Client: The target is 3-ketoacyl-CoA thiolase from an Actinomycetes bacterium, possibly one domain of it, and the binder is a 65-residue minibinder.

Target sequence: MTIDWLLRDTAAPSDVAPLSEYLAGSAEGKLMLPFCAACQHPLDLDQLHCDECAHQVRVWQIVEPAGRVTVSIMMNRVDARYVKQEAAYPVIEVSLNSGHRIIVSTSTVSDAPIASGTEVRLEFVQVGTQYIPRIINTAVKG

Starting binder sequence: GEDFSPDDVRAYLRRFGPYAESILKANGLDLEEVDDEDLALFIINYMPPINPDLTRKIAKYFFEQ

Here is the predicted structure of the unmutated complex.
């Protein structure tokens, strides 16, 4: 179990809606995300209705913690309220195999973005008493 | 098209109401009093599971160049 390198413990996400199911899954090492109950369209955590069919009921499911990088930037402004770093850190959008999109950083320190199209997997790291997903950026062993 | 200002960010957050605002308050932030760059940094660090389209637009507007 790895402590997050980036976020301060005081910046840990709060167990409030819409994060409750997501964080409960993360504490079990599972990526819990919502789908439309009617058409199975993947939904953002705070989405009130399906943007495909307008249905208003969601189901939460465990999804594969894997996908492909679509956007990667280096965040050059750092804020000591949120982050432990004094240097730029990556902010990366992943299109998950489930169809969801999430934006996360790496599981270990990184000073570089990840190229678009790269296939990645996620693991969970600890911030305070909560867990969040991060891209596994395993360094070459040696 | 895709041009928007920090006031547009605040308008988006109000549309998602208790979800976004409650997360901000839990982190010691008041939506009406944070400055634009701090709000952008908060969104990028917290909102990605909630609203990835908004997060991407903000990151491009404030920090990509």
């Amino acid at each position: 179990m790895t402590i997050d390198w980036l976020l301060r413990d005081t910046a840990a996400p709060s167990d409030v809606a819409p994060l409750s199911e997501y964080l409960a899954g993360s504490a079990e090492g599972k990526l819990m995300l919502p789908f439309c109950a009617a058409c199975q369209h993947p939904l953002d955590l705070d989405q009130l209705h399906c943007d495909e069919c307008a249905h208003q009921v969601r189901v939460w499911q465990i999804v594969e913690p894997a996908g492909r990088v679509t956007v990667s930037i280096m965040m050059n402004r750092v804020d000591a309220r949120y982050v432990k770093q004094e240097a730029a850190y990556p902010v990366i959008e992943v299109s998950l195999n489930s169809g969801h999109r999430i934006i996360v950083s790496t599981s270990t320190v990184s000073d570089a973005p990840i190229a678009s199209g790269t296939e990645v997997r996620l693991e969970f790291v600890q911030v305070g008493t909560q867990y969040i997903p991060r891209i596994i950026n395993t360094a070459v062993k040696g | 098209g895709e041009d928007f200002s920090p006031d547009d960010v605040r308008a988006y957050l109000r549309r998602f109401g208790p979800y976004a605002e409650s997360i901000l308050k839990a982190n010691g932030l008041d939506l009406e009093e944070v400055d634009d760059e701090d709000l952008a940094l908060f969104i990028i660090n917290y909102m990605p599971p909630i609203n990835p389209d908004l997060t991407r637009k903000i990151a491009k507007y404030f920090f990509e160049q």

All structures and binding outcomes discussed here are computed by models, not measured at the bench.

Client: The first round makes two substitutions in the starting design, Ile44→Lys/Thr55→Phe. What do the original residues do?

Consultant: Ile44, on the binder's third helix, packs against the target's Met75. Thr55, on the fourth helix, rests on the target's Ile103. With both changed, predicted binding is reduced, so neither is kept. The model doesn't settle on a placement for either new side chain. A likely reason is that Lys brings a positive charge to a spot where Ile was making a greasy contact with Met75.

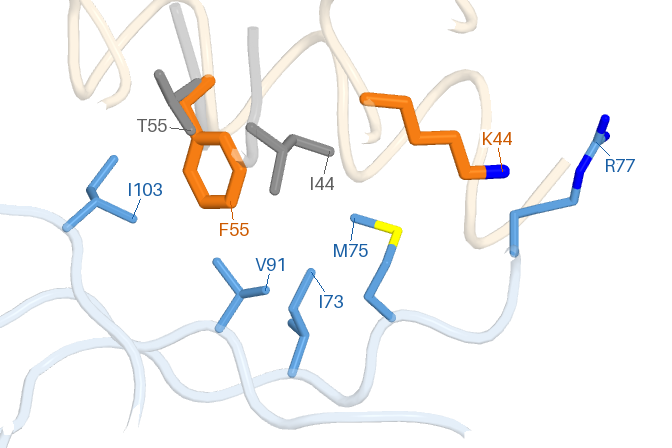
Ile44→Lys and Thr55→Phe near target residues Ile73, Met75, Arg77, Val91 and Ile103, with the old side chains gray, the new ones orange and the target blue. These views use one predicted model apiece and draw its polar contacts as dashes; the text goes by what most predictions agree on, which may be fewer bonds.

Client: Next, Ile50→Asn/Asn51→Thr/Asp53→Gln, again on the starting design.

Consultant: Ile50 sits in the loop before the fourth helix and packs on the target's Pro18, Leu19, Leu45 and Asp46. Its neighbor Asn51 only grazes Asp44 and Asp46, while Asp53, at the start of that helix, forms a salt bridge with the target's Arg101. Computed binding goes down, and the starting design remains the running best. None of the three replacements has a placement to trust. Asn is probably too polar to replace Ile against Pro18 and Leu19, though the round can't separate that from the loss of charge at 53.

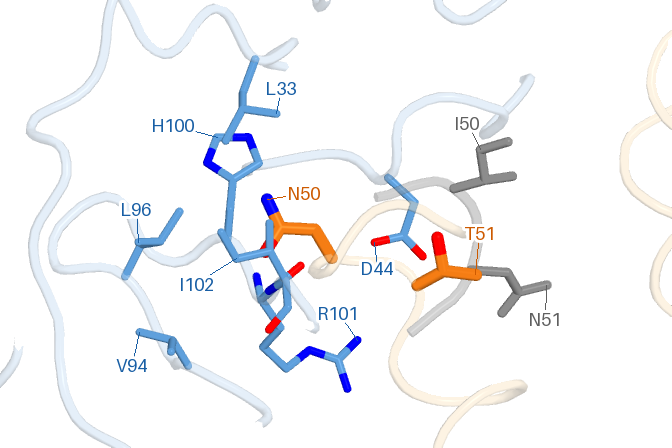
Ile50→Asn and Asn51→Thr, laid onto the earlier design's pose, near target residues Leu33, Asp44, Val94, Leu96, His100, Arg101 and Ile102.

Client: What about Asn27→His/Pro49→Met?

Consultant: Asn27, on the second helix, makes only slight contact with the target's Thr10 and Ala12. Pro49, in the loop between the third and fourth helices, packs on Tyr22 and Leu45. Here predicted binding is improved, and both substitutions join the running best. Met49 keeps both of those partners and adds the target's Leu19, while His27 still has only a light touch on Thr10. The longer, flexible Met side chain probably covers more of this greasy patch, but the two changes aren't tested apart.

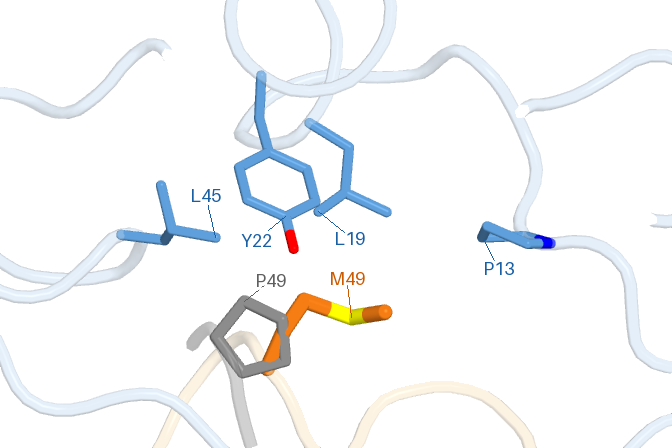
Pro49→Met near target residues Pro13, Leu19, Tyr22 and Leu45.

Client: On that new running best, the round is Leu41→Trp/Phe42→Tyr.

Consultant: These are neighbors on the third helix. Leu41 packs on the target's Arg77 and Asp79, and Phe42 packs on Tyr82. With the larger Trp and the more polar Tyr in place, computed binding goes down; both are dropped. The model is unsure where either ring goes. Trp may simply be too big for the space Leu fills.

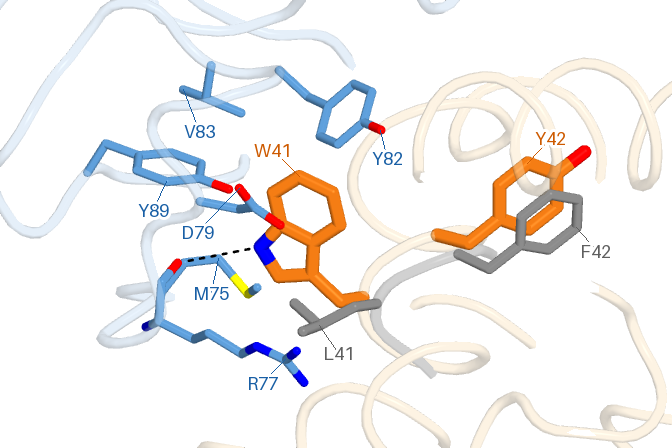
Leu41→Trp and Phe42→Tyr near target residues Met75, Arg77, Asp79, Tyr82, Val83 and Tyr89.

Client: Then a gentler change at the same place, Leu41→Met, together with Glu64→Ile.

Consultant: Leu41 has the same partners as before, Arg77 and Asp79. Glu64, in the tail after the fourth helix, lies against the target's Ile73. The pair leaves predicted binding reduced, and the running best stands. Neither new side chain is placed with confidence, so there are no contacts to explain the result or to say which substitution matters more.

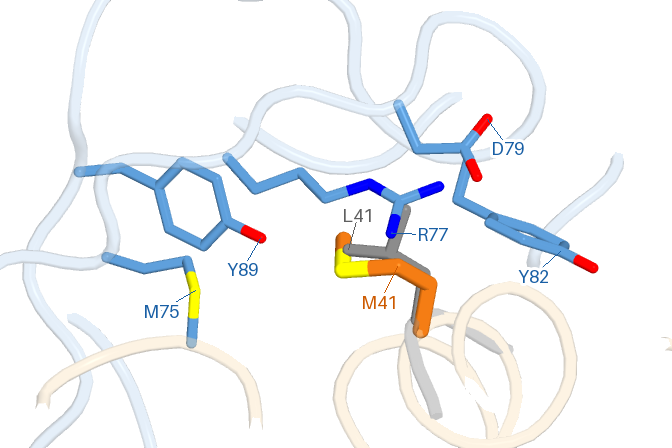
Leu41→Met near target residues Met75, Arg77, Asp79, Tyr82 and Tyr89.

Client: Asn45→Tyr/Phe63→Tyr comes next.

Consultant: Asn45, on the third helix, packs on the target's Tyr82 and hydrogen-bonds to Tyr89. Phe63, late in the fourth helix, packs on Met75 and Arg77, and its backbone hydrogen-bonds to Asn76. Two tyrosines do not help: computed binding goes down and neither is carried forward. Their positions are uncertain in the model. At 45, Tyr is much bulkier than Asn and lacks the amide group, which may cost the bond to Tyr89.

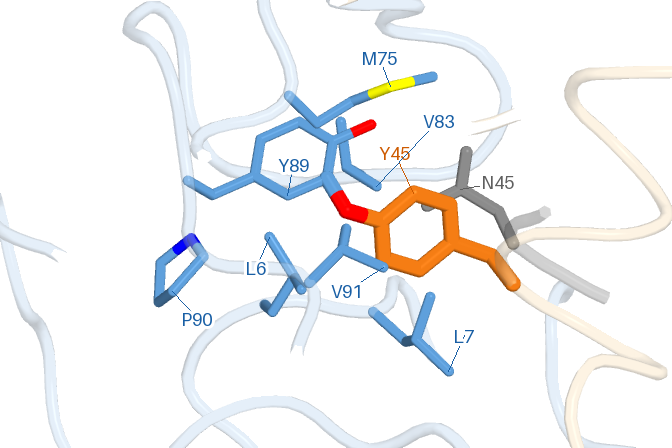
Asn45→Tyr near target residues Leu6, Leu7, Met75, Val83, Tyr89, Pro90 and Val91.

Client: And Asn45→Tyr with a different partner, Ala59→Trp?

Consultant: Asn45 still holds its contacts with Tyr82 and Tyr89. Ala59, on the fourth helix, packs its small side chain against the target's Ile73. This time predicted binding is sharply reduced, and the running best is unchanged. Again the new side chains have no dependable placement. Trp is far larger than Ala, so crowding beside Ile73 is a plausible part of the cost.

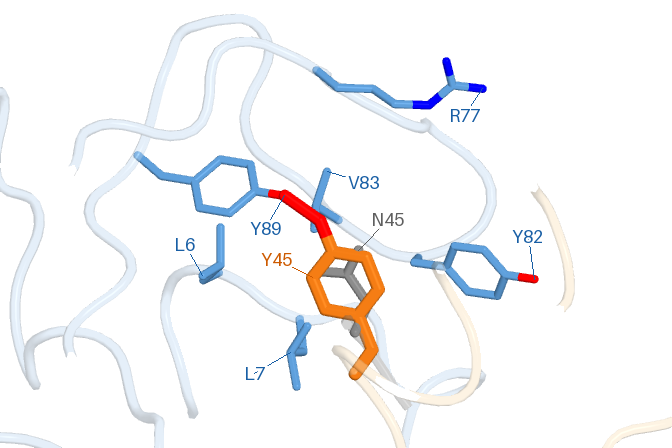
Asn45→Tyr near target residues Leu6, Leu7, Arg77, Tyr82, Val83 and Tyr89.

Client: Now Phe16→Met/Phe63→Asn.

Consultant: Phe16, on the first helix, packs on the target's Asp46. Phe63 is the residue that packs on Met75 and Arg77. Replacing both rings leaves predicted binding improved, and the pair enters the running best. Met16 has no steady partner on the target. Asn63 packs on Ile73, and its side chain hydrogen-bonds to the backbone of Met74, while the binder's Phe62 picks up packing on Met75 and Arg77. Other contacts are lost, including Asp38's salt bridge with Arg77, so the contacts don't clearly account for the gain.

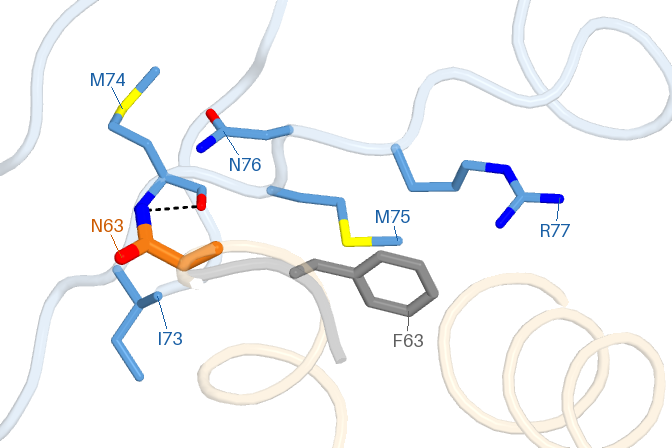
Phe63→Asn near target residues Ile73, Met74, Met75, Asn76 and Arg77.

Client: With those in place, Tyr19→Phe/Leu41→Ala.

Consultant: Tyr19, on the second helix, packs on the target's Ala17 and Pro18. Leu41 now packs on Arg77. Computed binding goes down by a large margin, and both substitutions are dropped. Phe19 keeps its partners and even adds Val16, whereas Ala41 loses Arg77 and touches Asp79 and Tyr82 instead. The short Ala side chain probably leaves a gap where Leu was, although the round doesn't isolate it.

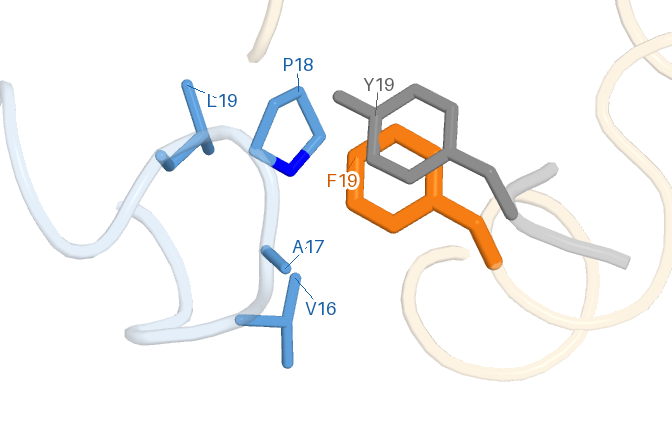
Tyr19→Phe near target residues Val16, Ala17, Pro18 and Leu19.

Client: Three at once: Ile44→Thr/Asn51→Thr/Arg56→Leu.

Consultant: Ile44 packs on the target's Met75, and Asn51 hydrogen-bonds to Asp46. Arg56, on the fourth helix, packs on Val71 and forms a salt bridge with Glu93, though it also sits near the like-charged Arg101. Predicted binding is reduced, and none of the three is kept. Thr44 and Thr51 each make only a faint contact, while Leu56 packs on Val71, Glu93 and Ile103. That packing may not repay the lost charge pairing with Glu93.

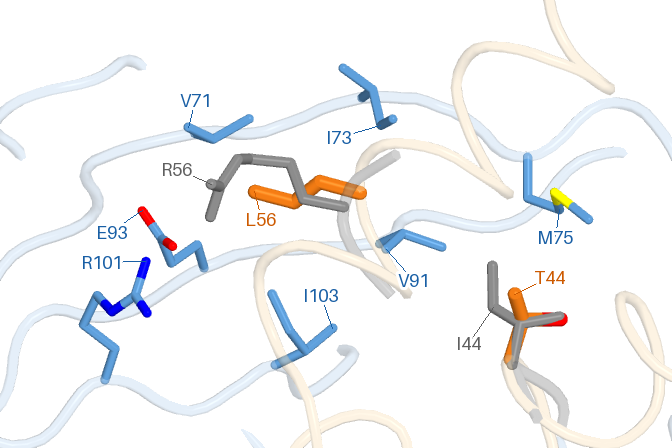
Arg56→Leu and Ile44→Thr near target residues Val71, Ile73, Met75, Val91, Glu93, Arg101 and Ile103.

Client: Next is His27→Arg/Leu41→Tyr.

Consultant: His27 hydrogen-bonds to the target's Ser14 in the running best, and Leu41 packs on Arg77. Predicted binding is much reduced with this pair, so His27 and Leu41 stay. The model commits to no position for either replacement. Tyr is larger and more polar than Leu, which may suit position 41 poorly, but Arg27 could share the blame.

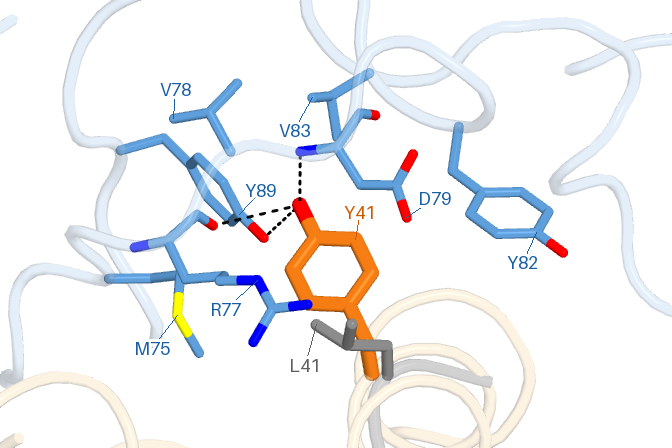
Leu41→Tyr near target residues Met75, Arg77, Val78, Asp79, Tyr82, Val83 and Tyr89.

Client: Glu37→Gln/Met49→Ile is the following round.

Consultant: Glu37, on the third helix, forms a salt bridge with the target's Arg77. Met49 packs on Leu19, Tyr22 and Leu45. Computed binding goes down steeply, and the running best keeps Glu37 and Met49. Gln37 still hydrogen-bonds to Arg77, but Ile49 holds on to Leu19 alone. The shorter, branched Ile probably can't cover the patch that Met spans.

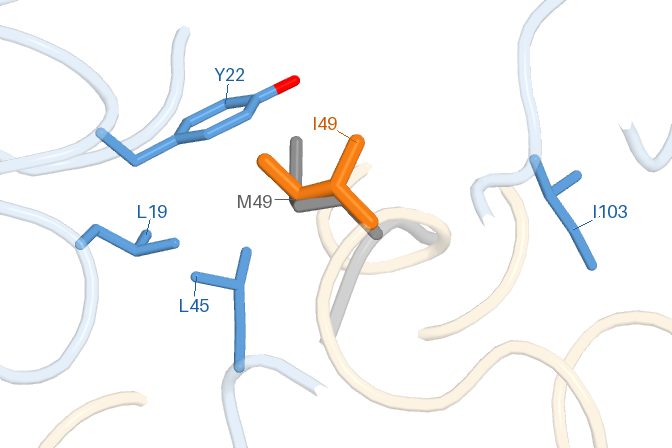
Met49→Ile near target residues Leu19, Tyr22, Leu45 and Ile103.

Client: What happens with Gly1→Ser/Tyr12→Phe/Asn63→Phe?

Consultant: Gly1, at the binder's start, has no steady contact with the target. Tyr12, on the first helix, hydrogen-bonds to Asp46. Asn63 packs on Ile73 and bonds to the backbone of Met74. Predicted binding is improved, and all three enter the running best, which restores the original Phe63. Its ring is back on Met75 and Arg77, Phe12 merely brushes Asp46, and Asp38 regains its salt bridge with Arg77. Since removing the same Phe also came with an improvement, the contacts can't say that the ring drives this one.

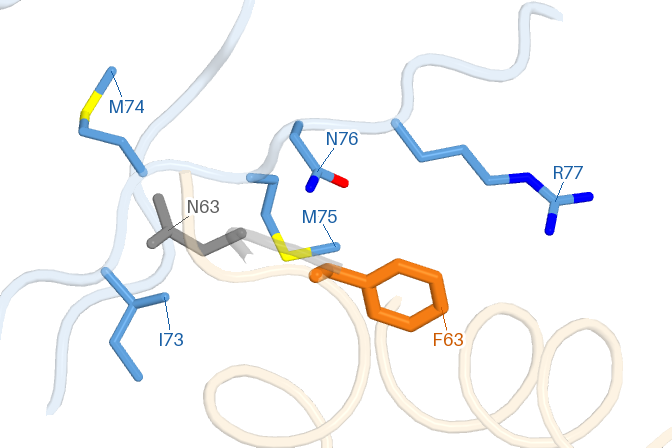
Asn63→Phe near target residues Ile73, Met74, Met75, Asn76 and Arg77.

Client: Then Ile23→Tyr/Glu37→Ile/Ile50→Val.

Consultant: Ile23, on the second helix, has no steady partner. Glu37 pairs with the target's Arg77, and Ile50 packs on Pro18, Leu19 and Asp46 while its backbone bonds to that of Leu45. Computed binding goes down heavily, and the three are discarded. Yet Tyr23 gains packing on Pro13, Ser14, Val16 and Leu19, plus a hydrogen bond to Ser14's backbone. Ile37 barely meets Arg77, and Val50 keeps its packing but loses the backbone bond. These contacts don't explain so large a drop.

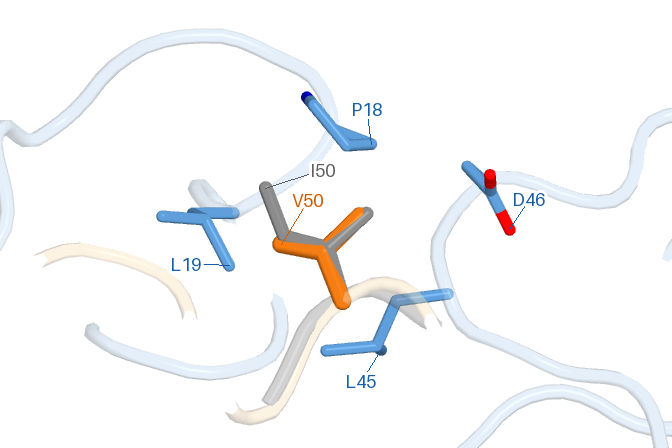
Ile50→Val near target residues Pro18, Leu19, Leu45 and Asp46.

Client: Asn51→Ala/Glu64→Lys?

Consultant: Asn51 lightly touches the target's Asp44 and Asp46, and Glu64 packs on Ile73. Predicted binding falls far below that of the running best, which is left as it was. Neither Ala51 nor Lys64 is placed reliably, and the modest contacts of the old residues don't explain a loss of this size.

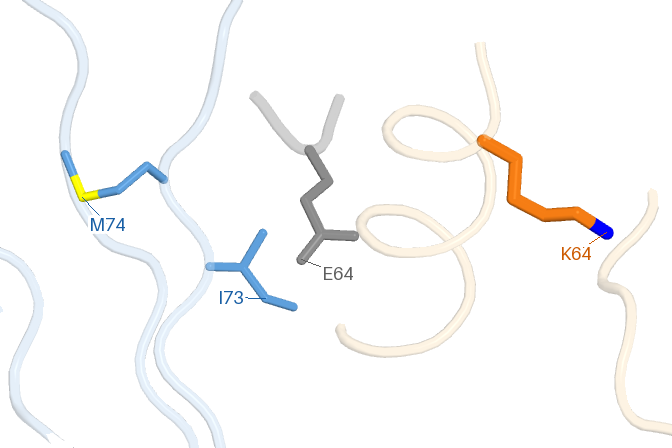
Glu64→Lys, laid onto the earlier design's pose, near target residues Ile73 and Met74.

Client: And Glu37→Gln/Ala40→Gly?

Consultant: Glu37 has its salt bridge with the target's Arg77, while Ala40, also on the third helix, has no steady contact. Predicted binding is improved, and both substitutions are carried forward. Gln37 now only skims Arg77, and Gly40 makes no steady contact either, so the gain isn't explained by what touches the target.

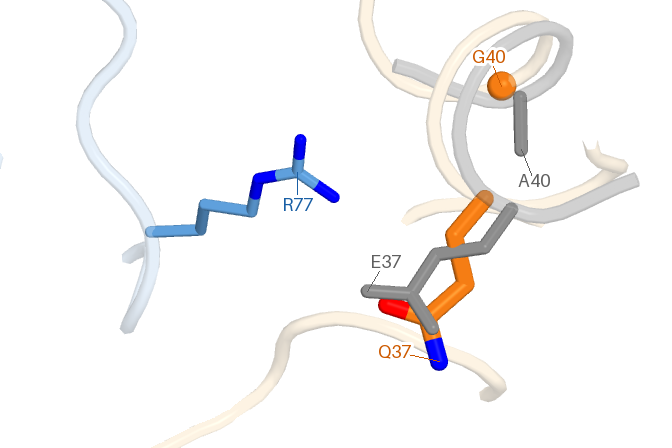
Glu37→Gln and Ala40→Gly near target residue Arg77.

Client: Which design is the overall best, then?

Consultant: The one from this last round. Its computed binding is far better than the starting design's.

Final binder sequence: SEDFSPDDVRAFLRRMGPYAESILKAHGLDLEEVDDQDLGLFIINYMPMINPDLTRKIAKYFFEQ

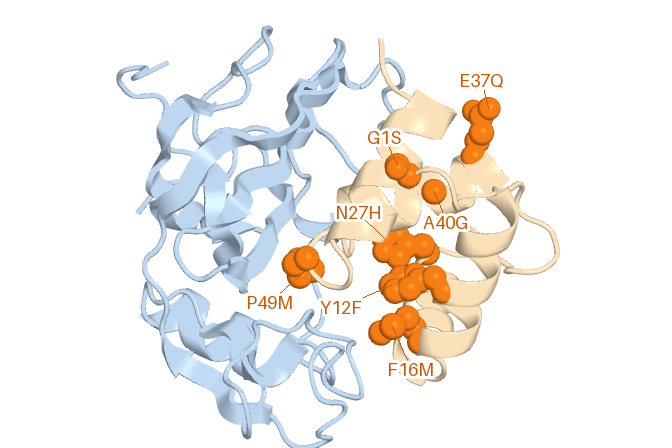
The whole final complex, with the target pale blue, the binder pale orange and the side chains that differ from the start shown as orange spheres.

Client: What does this target want from a binder?

Consultant: The predictions favor a greasy third helix with a few polar anchors. Leu41 packs on the target's Arg77, Asp79 and Tyr82, and Trp, Met, Ala and Tyr there all sit in losing rounds, though always with a partner. Ile44 belongs against Met75, where Lys and Thr fare poorly in combination. Asn45 bonds to Tyr89, and both rounds that swap it for Tyr lose.

In the loop that follows, position 49 favors a long, flexible, greasy side chain: Met covers Pro13, Leu19, Tyr22 and Leu45, and the round that shortens it to Ile does badly. Ile50 is best left alone beside Pro18 and Leu19, and so is Asn51, since every round that changes either one loses.

On the fourth helix, Arg56 suits the negative charge of Glu93, and Ala59 suits a tight spot by Ile73, where a large ring looks risky. Glu64 is also safer unchanged.

Some positions are less settled. Position 63 accepts Phe or Asn in improving rounds, and Gln37 appears in both a poor round and a good one, so a salt bridge from 37 to Arg77 doesn't seem essential. Because every round combines substitutions, each of these lessons is a lean in the predictions, not an isolated effect.